# Side-chain substitutions in a minibinder against a DUF3368 protein

The target is a DUF3368 domain-containing protein from Euryarchaeota.

Target sequence: MKVVINTTTLSVFGRLKKIDLLRRLVGSSEILIPKQVVQEYSLIIDDKDGIPNSFRVLEVAIDEKSNLGSGENACIEIAKEEKAVFVTDDLRARRIASSEGIKITGTLGLILAGVESGRITREEEREILKEIYARKLLYISRSLYKELLRKTSSI

Starting binder sequence: MSEEEKLIERGKKKFKEKRAPPIYVRLFKSMVKDKIKNGEKFDAEEIIDEILDSFGGYFFESEENQ

Folding the sequences together gives this model.
């Protein structure tokens, strides 16, 4: 299985200093990163280690979609060409990708799926959820955040 | 069947149609129960949509058929 990662998801794990956890979350799946996303990431995150060699960086010609940045457009093109799952939290990108038959998930969905499959522990989930919420790395409503923490603490 | 049970079954059906992981159902059930316990007005479809929008609609392991 192949997974294409957008700038937002990569940046969340980069800011957490947990790119290795992102590798573990997808299990044996190949991680695909468009060159445009690498470029956007480098402008946002001062990550001296860069993108791991285990991630496959791809160049694609952009077929621009309405209202999407170049990173998102590149992800959609790669997802079509590689038949990859597209990880995005942008609702507009999800609608466009879904209309083209691309399978989609989100950053939090990836994390929850990783816990359910045993690829990461509930303690690892709790740690990153707390930091994501406190640092506003992704939007989570207060009620949903409290519910997620309640579930992760009830092991 | 109680109104709570009807809402939960509707949520289970919706999440199954979206091939969502089991935890989405658990979160939904817990949130609905809390709203009812506290006497809060809510729309079950809005809670379902909040979960789907926050986490994504599809479980990526559904790719096993490819």
């Amino acid at each position: 299985m192949k997974v294409v990662i957008n700038t937002t998801t990569l940046s969340v794990f980069g800011r957490l200093k947990k790119i290795d956890l992102l590798r573990r979350l997808v299990g044996s799946s190949e991680i695909l990163i468009p060159k445009q996303v690498v470029q956007e990431y480098s402008l946002i995150i001062d990550d001296k280690d860069g993108i791991p060699n285990s991630f496959r960086v791809l160049e694609v010609a952009i077929d621009e979609k309405s209202n999407l940045g170049s990173g998102e457009n590149a992800c959609i093109e790669i997802a079509k060409e590689e038949k990859a799952v597209f990880v995005t939290d942008d609702l507009r990108a999800r609608r466009i990708a879904s209309s083209e038959g691309i399978k989609i998930t989100g950053t939090l969905g990836l994390i929850l799926a990783g816990v359910e499959s045993g690829r990461i522990t509930r303690e690892e989930e709790r740690e990153i959820l707390k930091e994501i919420y406190a640092r506003k790395l992704l939007y989570i409503s207060r009620s949903l955040y409290k519910e997620l923490l309640r579930k992760t603490s009830s092991i | 069947m109680s109104e709570e049970e009807k809402l939960i079954e509707r949520g289970k059906k919706k999440f199954k149609e979206k091939r969502a992981p089991p935890i989405y159902v658990r979160l939904f059930k817990s949130m609905v129960k809390d709203k009812i316990k506290n006497g809060e007005k809510f729309d079950a479809e809005e809670i379902i949509d909040e979960i789907l929008d926050s986490f994504g609609g599809y479980f990526f392991e559904s790719e096993e058929n490819q």

Every structure and binding outcome described here comes from computation, not from experimental measurement.

## Step 1: G56P

G56P decreases predicted affinity. Binder Gly56 sits in a loop, grazing target Arg94, Thr105 and Gly106. With proline there, the binder has no reliable modelled pose. Proline restricts the backbone and removes an amide hydrogen, which this loop may tolerate poorly. The starting design remains the parent sequence.

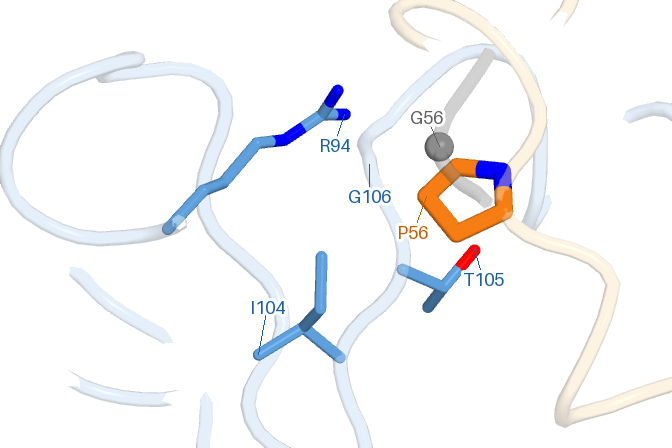
G56P near target Arg94, Ile104, Thr105 and Gly106, with the old side chain gray, the new one orange and target residues blue. In every panel, a dashed line is a polar contact in that particular model; the discussion ignores those that don't recur across predictions.

## Step 2: R26L/L27I/D53E/G56P

R26L/L27I/D53E/G56P underperforms the parent sequence in silico. In the parent, binder Arg26 forms a salt bridge with target Glu116, while binder Leu27 and Asp53 rest against target Leu148 and Leu91, respectively. The variant's placement is too uncertain to assign new contacts. Proline alone was already unfavorable, so the other substitutions cannot be judged.

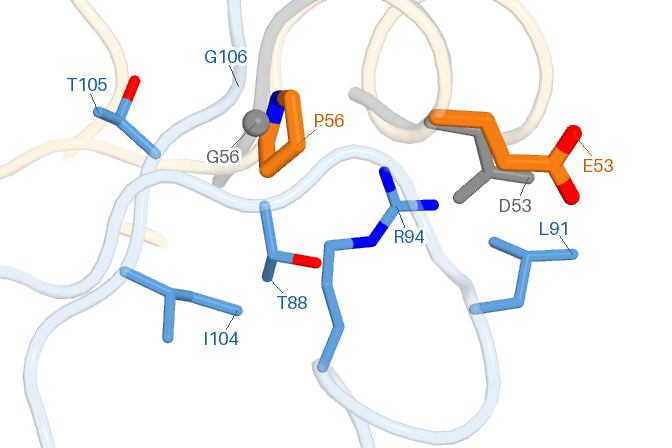
G56P and D53E beside target Leu91, Arg94 and Ile104 to Gly106.

## Step 3: G56Q

G56Q yields a poorer predicted binder, again without a dependable pose. Glutamine lacks proline's ring, so rigidity cannot be the whole explanation. The loop may need a backbone shape that favors glycine, or have little room for a side chain.

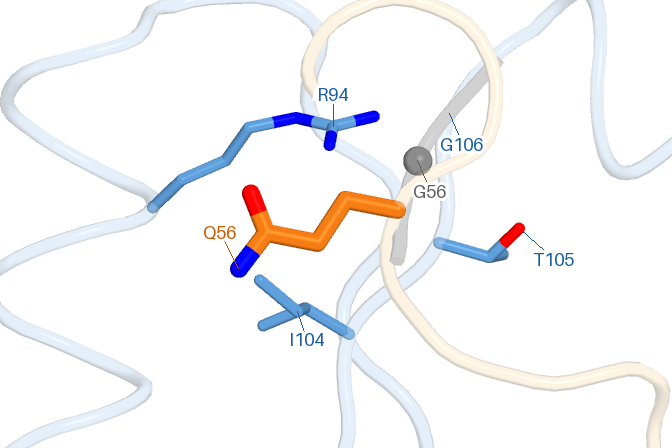
G56Q with target Arg94, Ile104, Thr105 and Gly106.

## Step 4: R26Q

R26Q leaves predicted affinity essentially unchanged. This position in binder helix 2 trades its salt bridge to target Glu116 for a hydrogen bond to target Lys151. One polar contact apparently substitutes for the other. The parent sequence keeps arginine.

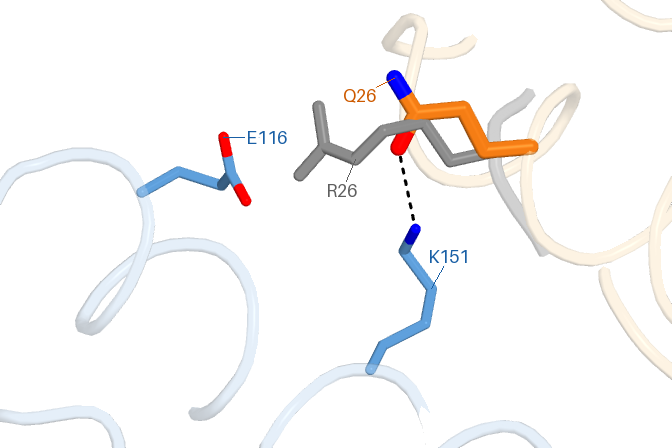
R26Q with target Glu116 and Lys151.

## Step 5: P22H/L27H/D53V/F55I

P22H/L27H/D53V/F55I is predicted to diminish binding sharply. Binder Pro22 has no stable target contact, but Phe55, in helix 3, covers a hydrophobic patch of target Leu108, Gly109, Leu112, Leu144 and Leu148. Binder Leu27 borders the same patch. A more polar histidine and a β-branched isoleucine may fit poorly here, though the variant has no trustworthy pose to show it.

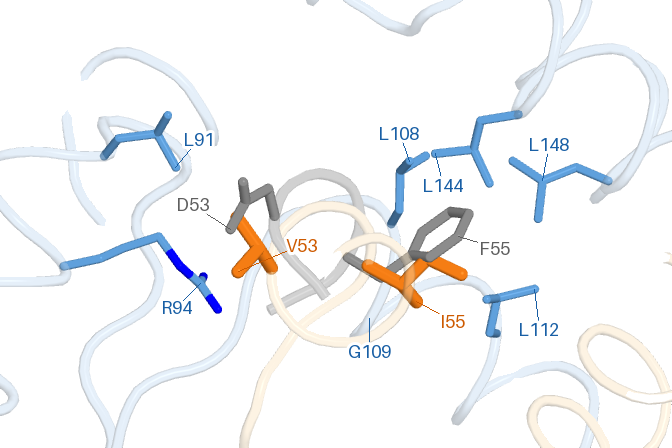
F55I and D53V among target Leu91, Arg94, Leu108, Leu112, Leu144 and Leu148.

## Step 6: Y24D/E50D/F55L/S62D

With Y24D/E50D/F55L/S62D, predicted affinity increases. Binder Leu55 no longer reaches target Leu144 or Leu148, but still packs against target Leu108 and Leu112. Its backbone keeps a hydrogen bond to target Gly106 and adds bonds to target Thr105 and Gly109.

Binder Asp50 preserves the hydrogen bond to target Ser141 and now touches target Leu144, while binder Lys35 gains a bond to target Ser143. Binder Asp24 and Asp62 make no lasting contact. Closer backbone seating may help, but no substitution is isolated. This variant becomes the parent sequence.

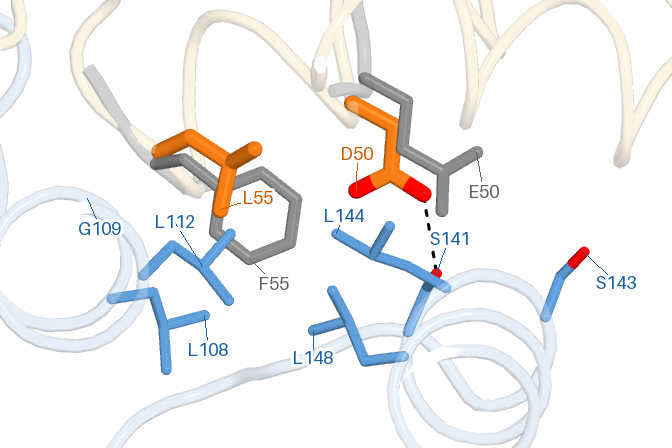
F55L and E50D with target Leu108, Gly109, Leu112, Ser141 and Leu144.

## Step 7: M31N/Y58E

M31N/Y58E is a poorer predicted binder than the new parent sequence. Binder Met31, in helix 2, lies against target Ser143, Leu144 and Glu147, whereas the shorter asparagine reaches only Glu147. In the binder loop, Glu58 gains a backbone hydrogen bond with target Ile104 but lacks tyrosine's packing on target Val85 and Lys103. Reduced nonpolar contact at either site could account for the decline.

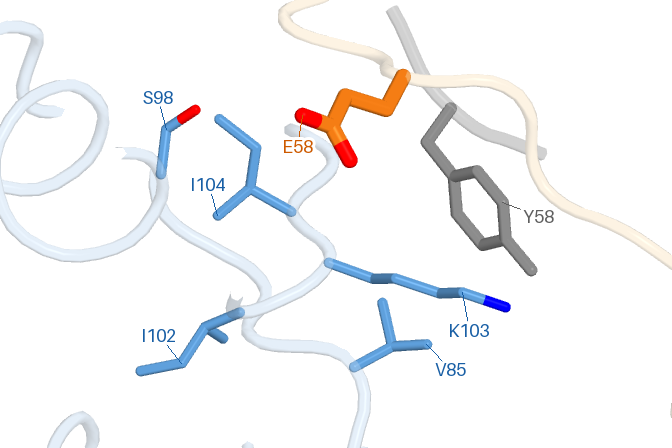
Y58E near target Val85, Lys103 and Ile104.

## Step 8: E63L/E64V

E63L/E64V is predicted to boost binding greatly. In binder helix 4, Glu63 touches only target Met1, and Glu64 has no persistent partner. After the substitutions the pose shifts: Leu63 nestles among target Met1, Thr105, Leu110 and Ala113, and Val64 meets target Ala113, Glu116 and Ser117. Both backbones hydrogen-bond to target Arg119, and binder Phe60 moves onto target Leu112 and Glu116.

Nonpolar side chains probably suit this largely hydrophobic surface better than carboxylates, which are costly to bury. The pair enters the parent sequence.

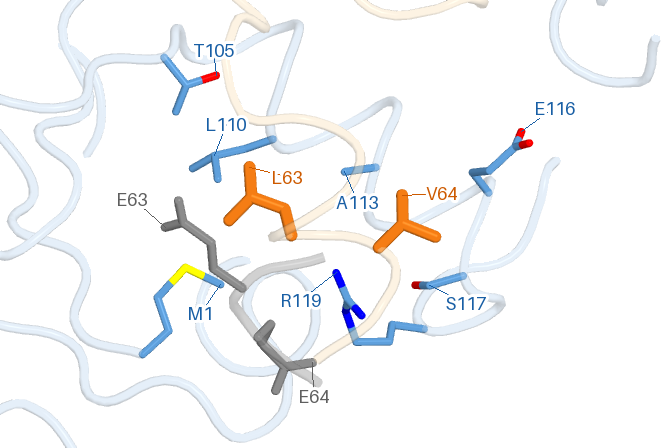
E63L/E64V, with the old binder overlaid on the new pose, near target Met1, Leu110, Ala113, Glu116 and Arg119.

## Step 9: L27K/K35A/D50A/F60V

Predicted affinity decreases steeply with L27K/K35A/D50A/F60V. The alanines remove the side chains that hydrogen-bond to target Ser143 and Ser141. Lysine puts a charge where binder Leu27 meets target Leu148, and valine shrinks binder Phe60, which lies across target Leu112, Ala113 and Glu116. No credible pose emerges, so the individual costs are unknown.

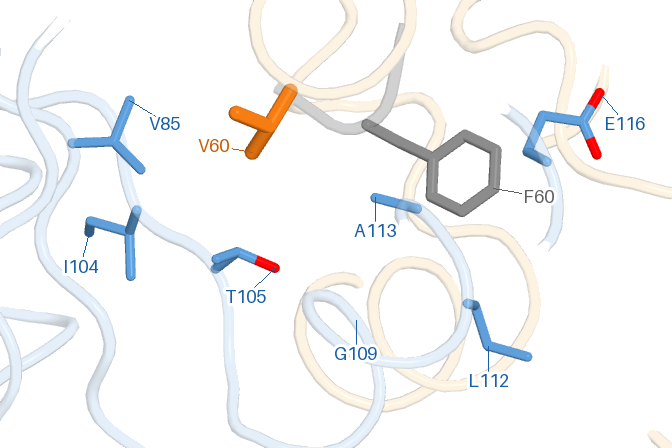
F60V with target Gly109, Leu112, Ala113 and Glu116.

## Step 10: L55F/Y58N

L55F/Y58N underperforms in silico by a wide margin. The restored binder Phe55 reaches target Leu144 and Leu148 again, but loses the backbone hydrogen bond to target Gly109. Binder Asn58 replaces tyrosine's packing on target Ile104 with a hydrogen bond to that residue's backbone. Either substitution could be responsible, but wider coverage of the leucine patch does not guarantee a better prediction.

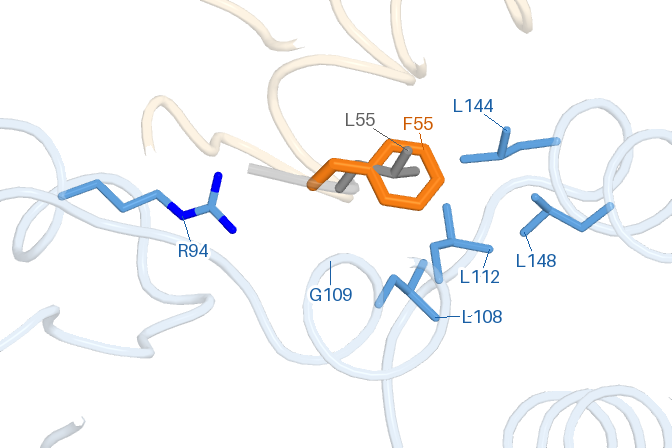
L55F among target Arg94, Leu108, Gly109, Leu112, Leu144 and Leu148.

## Step 11: S30V/D34E/Y58W/L63M

S30V/D34E/Y58W/L63M gives a much poorer predicted binder. Binder Val30 cannot make serine's hydrogen bonds to target Glu147 and Arg150, and binder Glu34 lacks aspartate's salt bridge to Arg150. Binder Trp58 adds contact with target Lys103, while Met63 gives up target Thr105 and Leu110 and touches target Val26. The pose shifts, plausibly because helix 2 loses its polar anchors, although the other substitutions may contribute.

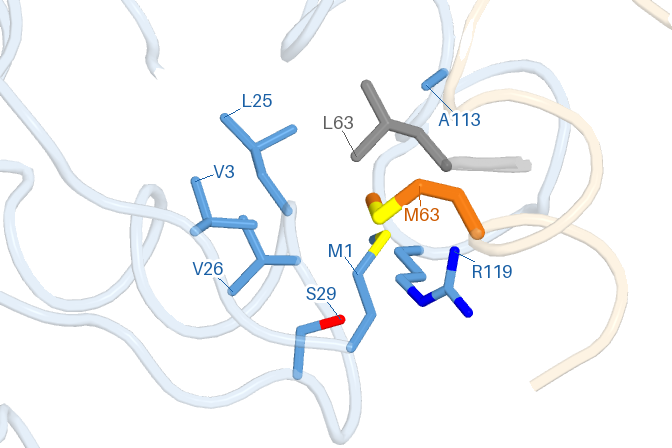
L63M near target Met1, Val26, Ala113 and Arg119.

## Step 12: F59A

F59A outperforms the parent sequence in silico. In the binder loop, Phe59 leans on target Lys103. Alanine instead contacts target Val85, and the backbones of binder Tyr58 and Ala59 both hydrogen-bond to the backbone of target Ile104. Binder Asp62 now packs against target Lys103. Removing the ring seems to let the loop lie closer to the target. Ala59 is carried forward.

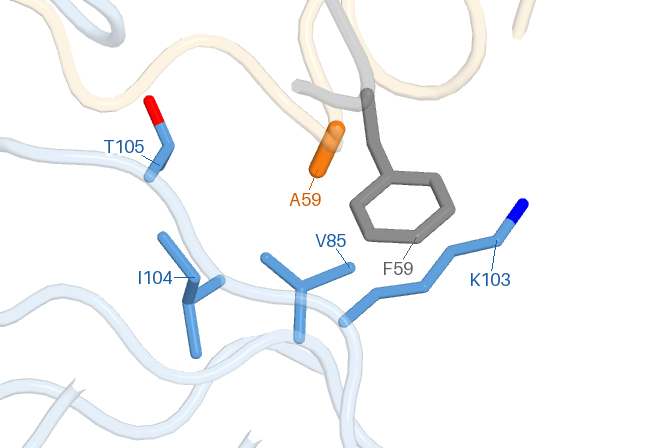
F59A beside target Val85, Lys103, Ile104 and Thr105.

## Step 13: L27I

L27I makes no appreciable difference to predicted affinity. Binder Leu27 packs against target Leu148, whereas isoleucine only brushes it, along with target Leu112, Leu144, Glu147 and Lys151. This edge of the patch appears to accept either aliphatic shape. Leucine stays in the parent sequence.

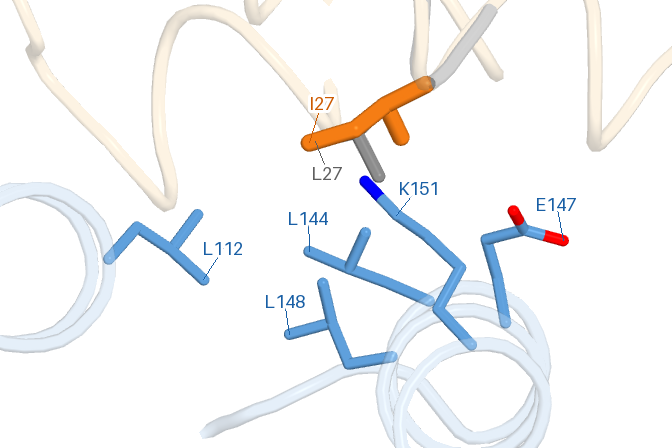
L27I with target Leu112, Leu144, Glu147, Leu148 and Lys151.

## Step 14: G56P

G56P, applied to the current parent sequence, is predicted to diminish binding substantially. This time a pose is available: binder Pro56 presses on target Arg94 and Ile104 and makes a backbone hydrogen bond to target Thr105, while binder Leu55 loses its packing on target Gly109. The added contacts do not explain the decline, but strain or crowding in the loop would also fit the glutamine result.

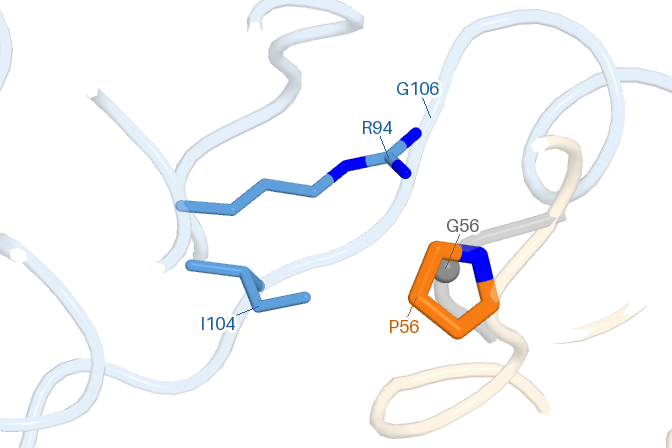
G56P with target Arg94, Ile104 and Gly106.

## Step 15: M31N/D34L/K35R/D62V

M31N/D34L/K35R/D62V decreases predicted affinity markedly. Binder Leu34 and Val62 still touch target Arg150 and Lys103, respectively, but cannot form the salt bridges the aspartates make. Binder Asn31 loses methionine's packing on target Leu144, and Arg35 keeps lysine's hydrogen bond to target Ser143. Lost charge pairing and hydrophobic contact are likely contributors.

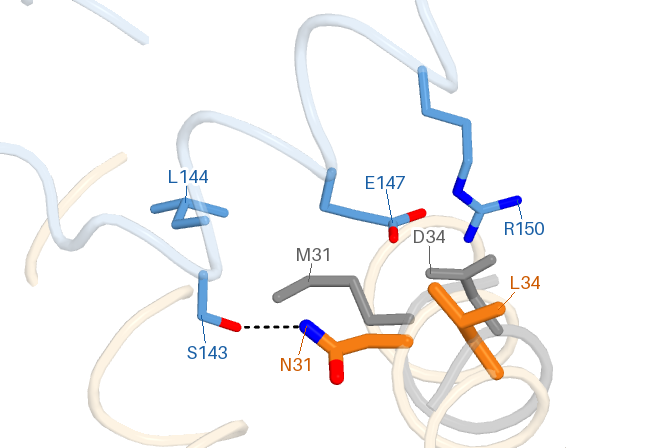
M31N and D34L beside target Ser143, Leu144, Glu147 and Arg150.

## Step 16: A59F/D62S/L63E/V64E

A59F/D62S/L63E/V64E, which restores the starting residues at these positions, is a far poorer predicted binder. The pose shifts, and binder Ser62, Glu63 and Glu64 all lose steady contact with the target. Binder Phe59 forfeits the backbone bond to target Ile104 and takes Phe60's place on target Leu112, Ala113 and Glu116. This agrees with steps 8 and 12, suggesting that a small loop residue and a hydrophobic helix 4 seat this end of the binder.

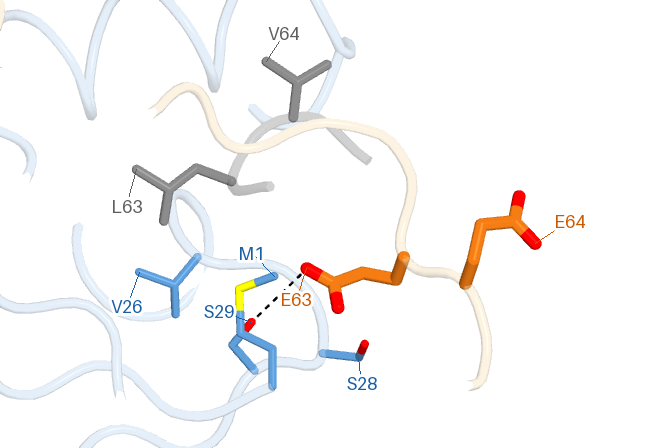
L63E and V64E, with the old binder overlaid on the new pose, and target Met1, Val26, Ser28 and Ser29.

## Step 17: G56P/Q66N

G56P/Q66N underperforms badly in silico. Binder Pro56 again meets target Arg94 and Ile104, and binder Tyr58 and Ala59 lose their backbone bonds to Ile104. At the binder's C-terminus, Asn66 keeps glutamine's hydrogen bonds to the side chains of target Ser28 and Ser29 but not to their backbones. Proline alone causes a large predicted loss, so the effect of Q66N is unresolved.

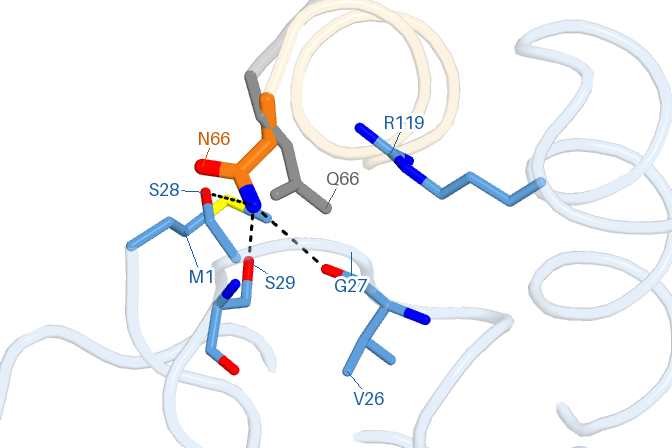
Q66N near target Met1, Val26, Ser28, Ser29 and Arg119.

## Step 18: L55K/A59M

L55K/A59M is predicted to diminish binding strongly. Binder Lys55 still lies against target Leu108 and Leu112, but loses leucine's packing on target Gly109 and backbone bond to target Gly106. With Met59, the loop's backbone bonds to target Ile104 disappear. A charge on the leucine patch and renewed bulk at position 59 may each be costly.

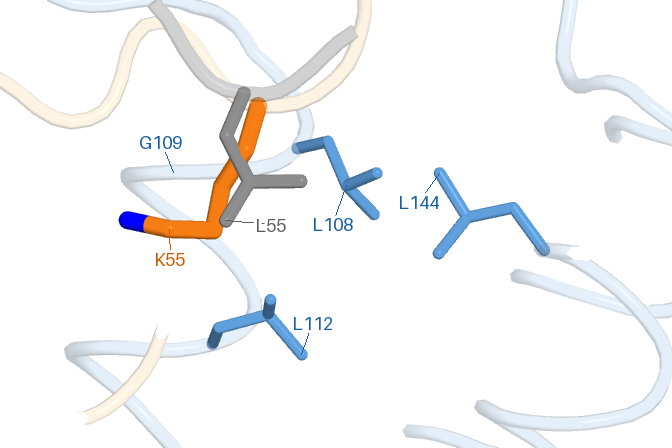
L55K with target Leu108, Gly109, Leu112 and Leu144.

## The final design and what the target favors

The best design comes from step 12 and carries Y24D/E50D/F55L/F59A/S62D/E63L/E64V. It far outperforms the starting binder in silico, with a confidently modelled interface.

Final binder sequence: MSEEEKLIERGKKKFKEKRAPPIDVRLFKSMVKDKIKNGEKFDAEEIIDDILDSLGGYAFEDLVNQ

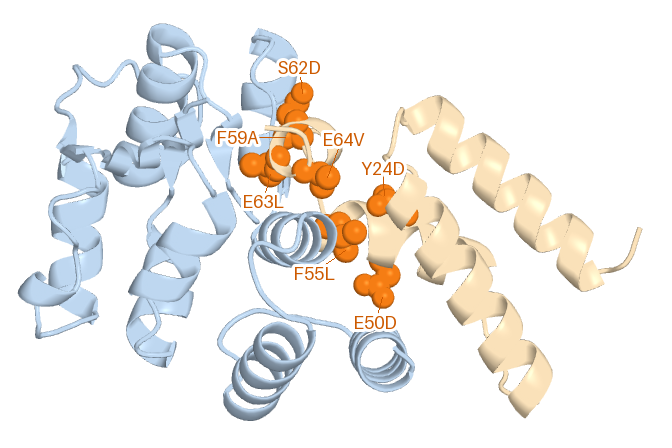
The final complex, with the target pale blue, the binder pale orange and side chains that differ from the start as orange spheres.

The predictions favor hydrophobic side chains over the target's Leu108 to Ala113 surface: binder Leu55, Phe60, Leu63 and Val64. The largest gain comes from replacing the glutamates at 63 and 64 together. Binder Met31 and leucine or isoleucine at 27 cover nearby target Leu144 and Leu148.

In the binder loop, the predictions favor glycine at 56 and alanine at 59, with Tyr58 alongside and the backbone bonded to target Ile104. The preferences at 56 and 59 rest on single substitutions.

Around the rim, the favored design pairs binder Asp34 and Asp62 with target Arg150 and Lys103. Binder Ser30, Lys35 and Asp50 hydrogen-bond to target Glu147, Ser143 and Ser141, respectively, though none is tested alone. Binder position 26 accepts arginine or glutamine.

The predictions disfavor proline or glutamine at binder position 56, bulk at 59, charges on the hydrophobic surface, and combinations that strip away the rim's polar contacts.